Substitutions in a nanobody directed at an antibiotic biosynthesis monooxygenase

The target was an antibiotic biosynthesis monooxygenase from Hyphomicrobiales.

Target sequence: MSAAKIYLDGYLDIPPDRREDVLSALPKHVELTLAEPGCLKFEVVESTEIAGRLLVSEIFVDQAAFEAHQTRNRASDWFRITAGIERHFEVREG

Starting nanobody, numbered sequentially along the chain: EVQLVESGGGLVQPGRSLTLSCAASGFSVSTWAIGWYRQAPGKQRELVAAIYRDVTEYADSVKGRFTISRDNAKNSIYLQMNSLRPEDTALYYCAAKDPGVREATLYWGQGTQVTVSS

Co-folded model of the target and the binder:
Amino acid sequence: MSAAKIYLDGYLDIPPDRREDVLSALPKHVELTLAEPGCLKFEVVESTEIAGRLLVSEIFVDQAAFEAHQTRNRASDWFRITAGIERHFEVREG
Amino acid sequence: EVQLVESGGGLVQPGRSLTLSCAASGFSVSTWAIGWYRQAPGKQRELVAAIYRDVTEYADSVKGRFTISRDNAKNSIYLQMNSLRPEDTALYYCAAKDPGVREATLYWGQGTQVTVSS
Repeated sequence: MSAAKIYLDGYLDIPPDRREDVLSALPKHVELTLAEPGCLKFEVVESTEIAGRLLVSEIFVDQAAFEAHQTRNRASDWFRITAGIERHFEVREG
Repeated sequence: EVQLVESGGGLVQPGRSLTLSCAASGFSVSTWAIGWYRQAPGKQRELVAAIYRDVTEYADSVKGRFTISRDNAKNSIYLQMNSLRPEDTALYYCAAKDPGVREATLYWGQGTQVTVSS
């Protein structure tokens, strides 16, 4: 039985005084996430409409892949560097 | 067509080593994200190791014991498994995706069984 894909879409707003550190860490975070075979899509782009906003779109092959990613993310440098920045994410099954 | 063929599994005693191989066709291992998953009876499939460009990732349970590697000339990836334990017993799968597309398809091999037992 095939499990449903997991979709995450949303944004986070980077405070100006943390922007350089966050953007410097982003390429490694993307590379580590793309290395996860169960991550089917991982896009993080700067908004052209709202300064400091990063737009996030992610797809995982199933719930187990999504949970594995969340576990690794919580232990990552990215999680530490972005600590305290509010996430505005919606998660849904496809 | 994309295909992944695992080999190298077998029955080994605890403390011994095995090398798993994954022969890829239909894509280049140098440009895709590729990893090893394992699934023990009654458990969820878990990522063991992955390689993409210069990045490697490992599950905490295998760090220091397992090493993933890539051979571009043979279009293959390998998992060197040292200091094997009974809890490493599982069906090991190779899986790969093209990270360069907006939404990738995950391709799976058929798996190779590793059994670690006295």

All structures were computed, and every statement about binding is a prediction from a modelled interface, not a measurement.

(1) The first candidate carried L106F in CDR3, where the leucine lay against target P37 and V61. It was predicted to bind far more weakly, and the starting sequence remained the working design. No reliable binding arrangement emerged, so the cause is uncertain, but the larger, rigid ring may not fit the space that leucine filled.

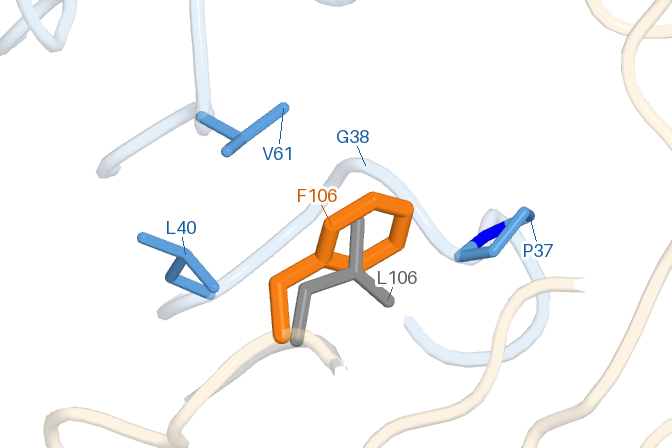
L106F with target P37, G38, L40 and V61, showing the old side chain in gray, the new one in orange and target residues in blue. Dashes in these pictures mark polar contacts in a single prediction; some don't hold up in repeat predictions, and the text doesn't count them.

(2) P99A replaced a CDR3 proline that only grazed target L34. The candidate came out ahead in the prediction and became the working design. Alanine made equally marginal contact with L34, and binder E103 lost its salt bridge to target K5. These contacts do not explain the gain, although removing proline's backbone constraint may have let the loop settle more favorably.

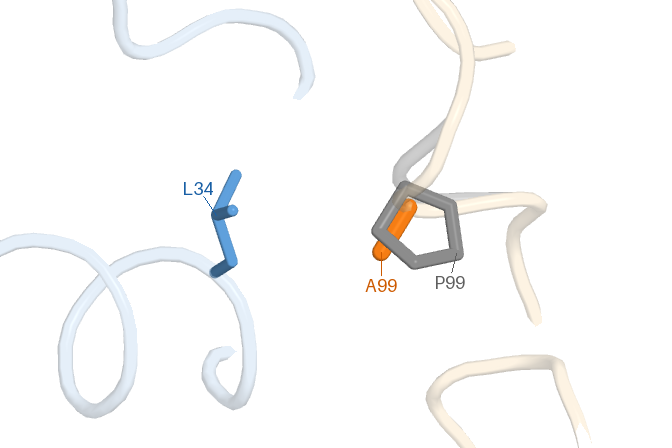
P99A beside target L34.

(3) E103V exchanged a CDR3 glutamate, which rested on target I59, for a smaller, nonpolar residue. The substitution was predicted to be about neutral and was not carried forward. Valine made no consistent contact with the target, suggesting that the glutamate's contact with I59 had contributed little.

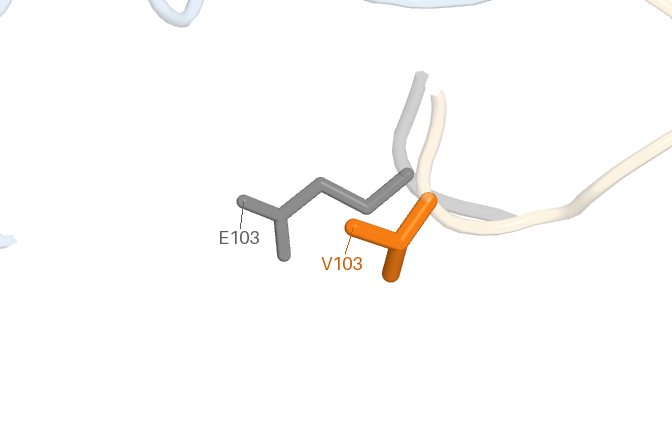
E103V, with the old binder laid onto the new pose and no target residue near enough to draw.

(4) K97N altered a CDR3 lysine that hydrogen-bonded to the backbone of target L34, E36 and C39 and lay along P37. The modelled interaction became much weaker, and lysine was retained. The variant could not be placed on the target with confidence. Lysine's terminal ammonium group can donate hydrogen bonds to several carbonyl oxygens at once, and the neutral asparagine was probably too short to reach them.

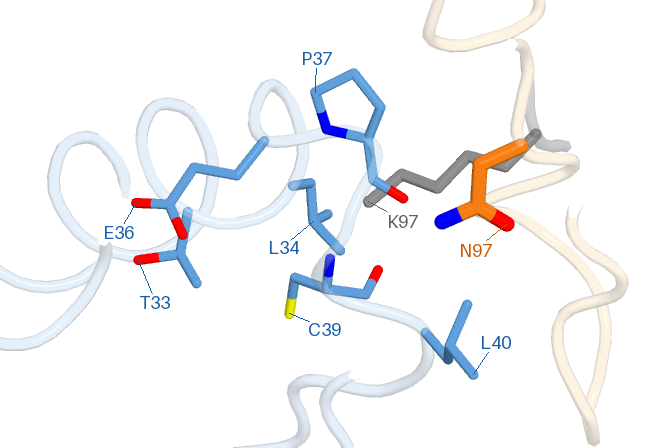
K97N laid onto the earlier design's pose, with target T33, L34, E36, P37, C39 and L40.

(5) In CDR2, Y52G removed an aromatic ring that covered target L34 and A35. This candidate came out behind in the prediction and was set aside. Glycine only brushed A35. Elsewhere, binder D54 came near the like-charged target E31, and binder R102 gained packing against target E43. The lost nonpolar contact with the target helix was the likeliest cause.

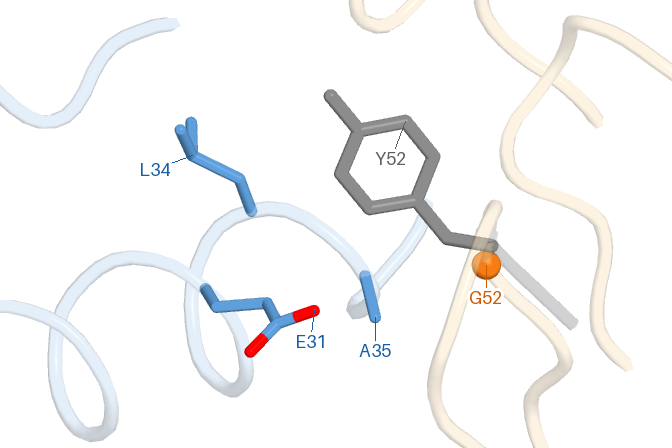
Y52G with target E31, L34 and A35.

(6) K97R put arginine in place of the lysine that touched target P37 and bonded to the backbone of L34, E36 and C39. It was predicted to be strongly deleterious, leaving the working design unchanged. As with asparagine, no dependable complex was obtained. Positive charge alone was apparently insufficient, and arginine's broad, flat guanidinium group may not suit a site that accommodates lysine's compact tip.

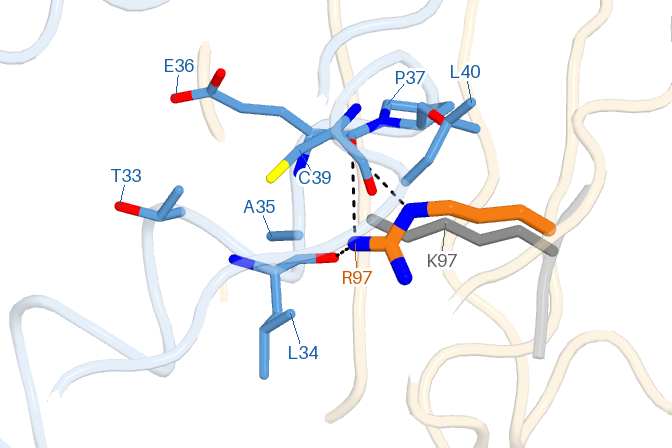
K97R among target T33, L34, A35, E36, P37, C39 and L40.

(7) A50R changed a CDR2 alanine whose methyl group sat against target P37. The candidate fell far behind in the prediction and was dropped. Its position on the target was too uncertain to assign contacts. Binder Y37, L47, K97 and L106 also surrounded this proline, so there was probably little room for a long, charged side chain.

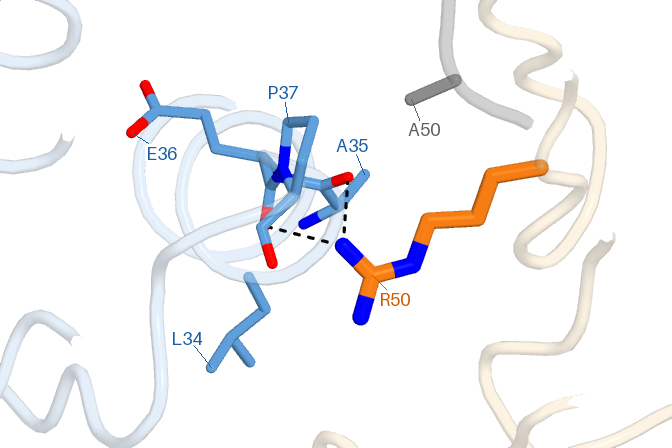
A50R with target L34, A35, E36 and P37.

(8) This candidate combined V55I and T56I in CDR2 with E103V in CDR3. V55 had contacted target E31, L32 and A35, T56 had no stable partner on the target, and E103 had touched target I59. The modelled interaction became stronger, and all three substitutions entered the working design. I55 kept valine's partners, I56 made no lasting contact, and V103 met target K41. Binder Q44 also reached target A64, while binder D54 approached the like charge of E31. Isoleucine may have covered the helix more fully, but the gain cannot be assigned to one substitution, and E103V alone had been about neutral.

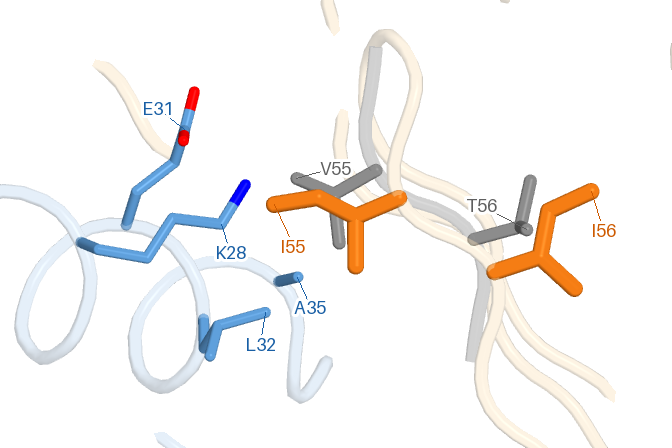
V55I and T56I with target K28, E31, L32 and A35.

(9) Y52K introduced lysine where the tyrosine ring lay over target L34 and A35. The variant was predicted to bind much more weakly than the working design and was not kept. Lysine touched A35 but not L34, and binder R53 lost its salt bridge to target E31. Binder E57 formed a salt bridge with target R72 but also neared the negative E36. A flexible, charged side chain seems a poor replacement for a ring on this nonpolar patch.

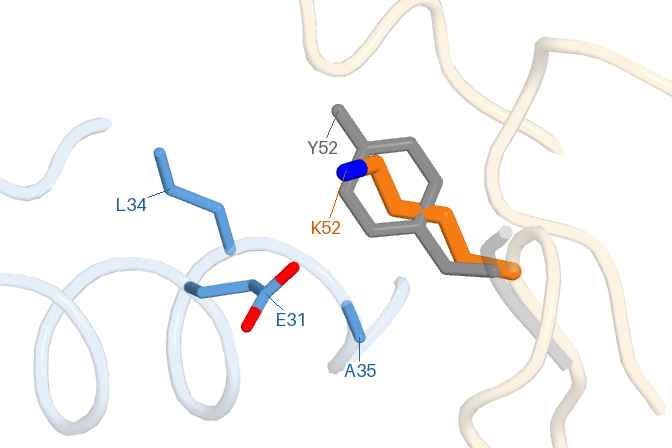
Y52K with target E31, L34 and A35.

(10) E57L replaced a CDR2 glutamate that made only glancing contact with target L32 and R72. The substitution was predicted to be beneficial and joined the working design. Leucine settled against target A35, E36 and R72. It probably helped by packing against the alanine and the carbon portions of the two charged residues, while also removing a negative charge from the neighborhood of E36.

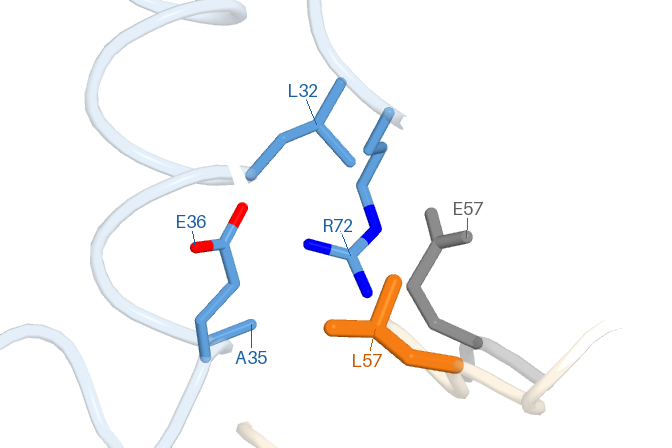
E57L with target L32, A35, E36 and R72.

(11) Y52L, L57F and V103Y were made together. On the target, Y52 had touched L34 and A35, L57 had touched A35, E36 and R72, and V103 had touched K41. The modelled interaction weakened, and none was adopted. L52 kept both partners, F57 kept only R72, and Y103 lay against target L40 and I59. Binder L47 shifted from target P37 to E36, binder A50 also left P37, and binder R53 lost its salt bridge, while binder R45 reached target A64. This pattern suggests that the nanobody sat differently around P37, though no single substitution can be blamed.

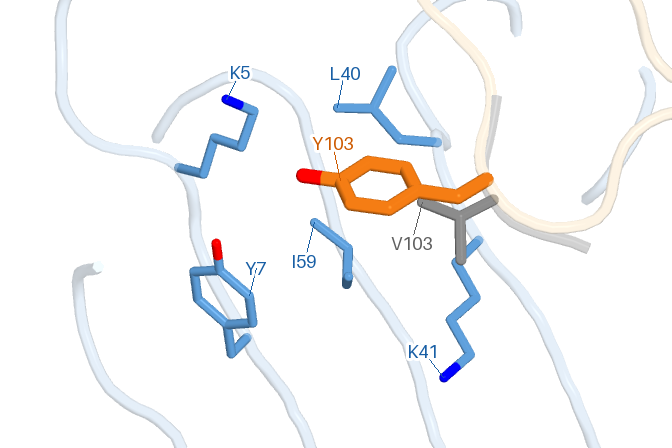
V103Y with target K5, Y7, L40, K41 and I59.

(12) A50Y, A99V and A104M enlarged three binder alanines. A50 had rested on target P37, A99 had skimmed target L34, and A104 had both packed against target L40 and shared a backbone hydrogen bond with it. The combination was predicted to be strongly deleterious and was discarded. Y50 still contacted P37, V99 met L34, and M104 added target C39 while keeping both links to L40. However, binder Y37 lost its hydrogen bond to the target G38 backbone, binder Q44 left target A64, and binder Y52 left L34. Together, the bulkier residues may have propped the surfaces apart.

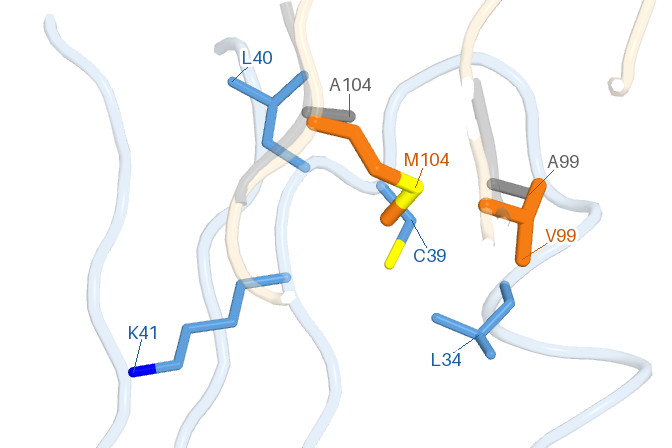
A104M and A99V with target L34, C39, L40 and K41.

(13) Y52A reduced the tyrosine on target L34 and A35 to a methyl side chain. The candidate was predicted to bind more weakly, so tyrosine stayed. Alanine reached only A35, and the salt bridge between binder R53 and target E31 disappeared. Like glycine and lysine, it left L34 uncovered, supporting the inference that this position needs to span both residues.

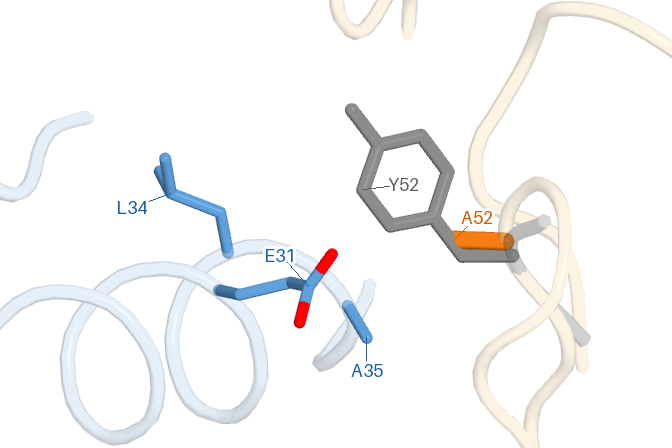
Y52A with target E31, L34 and A35.

(14) R53N, K97L and R102D changed three positively charged binder residues. R53 had formed a salt bridge with target E31, and K97 had touched target P37 and bonded to the surrounding backbone. R102 had packed and paired with target E43, close to the like-charged K41. The candidate came out far behind in the prediction and was not retained. No trustworthy binding geometry was found. The earlier results at position 97 suggest that K97L could have sufficed, but removing one salt-bridging charge and reversing another may also have contributed.

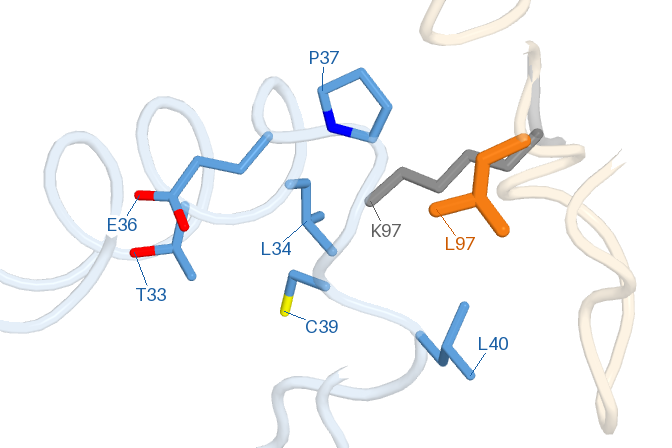
K97L laid onto the earlier design's pose, with target T33, L34, E36, P37, C39 and L40.

(15) A50Y was tested alone, replacing the alanine that touched target P37. The modelled interaction grew far weaker, and alanine was kept. Tyrosine contacted target A35, E36 and P37, but binder L57 lost A35 and E36, and binder Y52 lost target L34. The ring appeared to gain its contacts by displacing its neighbors. Together with A50R, this pointed to a tight size limit.

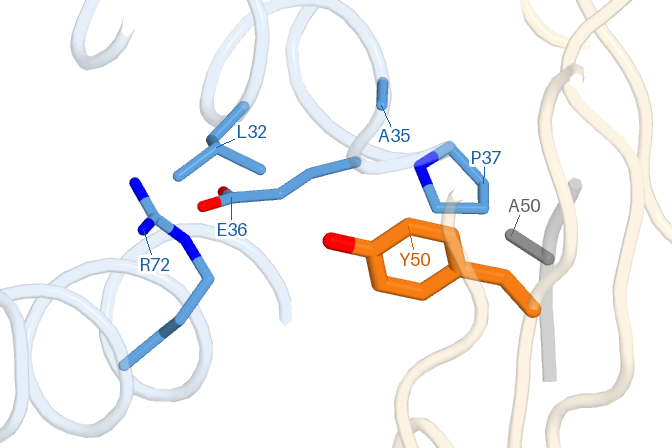
A50Y with target L32, A35, E36, P37 and R72.

(16) In CDR1, A33M lengthened an alanine that sat against target A35. The variant was predicted to bind far more weakly and was rejected. Methionine kept A35 and added target P37, so the contacts alone do not account for the loss. Crowding at a closely fitted spot is one possibility.

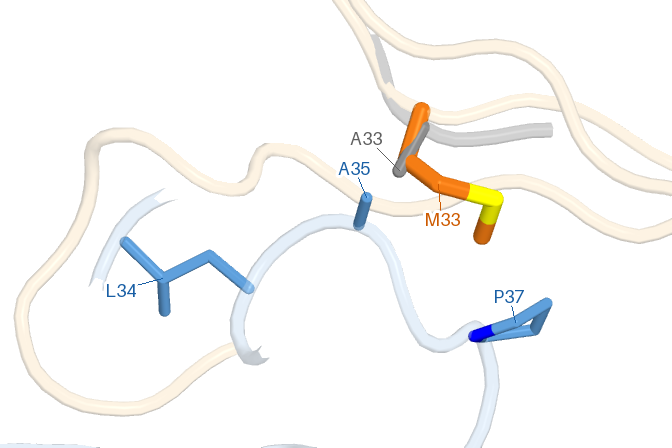
A33M with target L34, A35 and P37.

(17) L57Y placed tyrosine where leucine lay against target A35, E36 and R72. The substitution was predicted to be deleterious, and leucine remained. Tyrosine held no persistent contact with the target. Phenylalanine had also lost A35 and E36 in candidate 11, suggesting that an aromatic ring fits this surface less well than a branched aliphatic side chain.

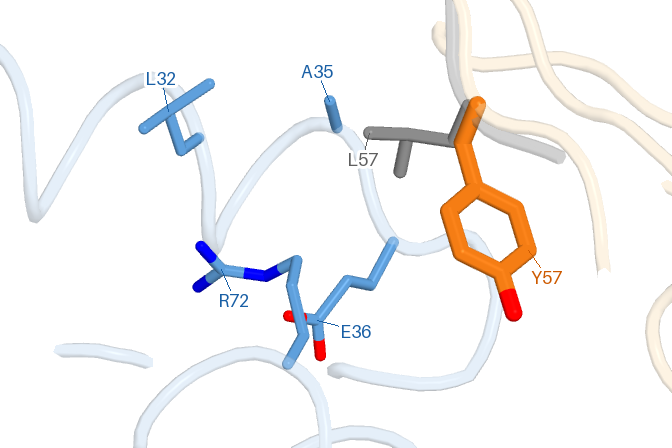
L57Y with target L32, A35, E36 and R72.

The best design overall was candidate 10, which carried V55I, T56I, E57L, P99A and E103V. It was predicted to bind far more tightly than the starting nanobody, and its interface was modelled with confidence.

Final sequence: EVQLVESGGGLVQPGRSLTLSCAASGFSVSTWAIGWYRQAPGKQRELVAAIYRDIILYADSVKGRFTISRDNAKNSIYLQMNSLRPEDTALYYCAAKDAGVRVATLYWGQGTQVTVSS

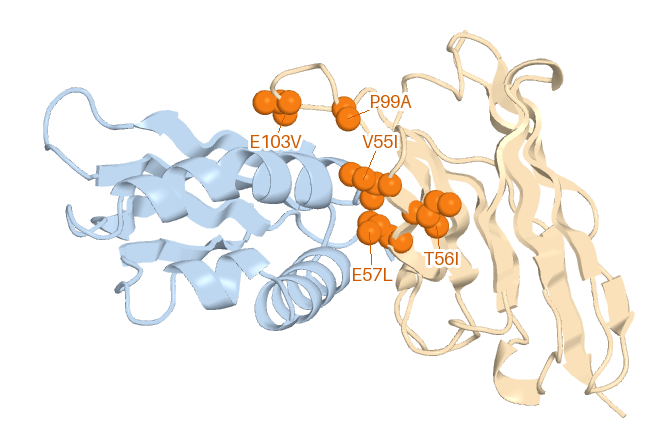
The whole final complex, with the target in pale blue, the binder in pale orange and side chains that differ from the start as orange spheres.

The predictions favored a binder fitted closely around the target's P37 loop and the helix before it. Binder Y37, L47, A50, K97 and L106 enclosed the proline, while Y37, K97 and the backbone of A104 hydrogen-bonded to the target backbone. Lysine was strongly preferred at binder position 97, even over arginine, as were alanine at 33 and 50 and leucine at 106 over the larger residues tried.

Along the helix, the predictions favored a broad side chain such as tyrosine at binder position 52, covering target L34 and A35, and leucine at 57. Isoleucine at 55 was supported only as part of a combination. Binder R53 and R102 supplied positive partners for target E31 and E43, though neither was varied alone. In CDR3, alanine was preferred to proline at 99, and position 103 accepted glutamate or valine. The changes to avoid were added bulk around target A35 and P37, replacement of binder K97, a very small residue or lysine at 52, and tyrosine at 57.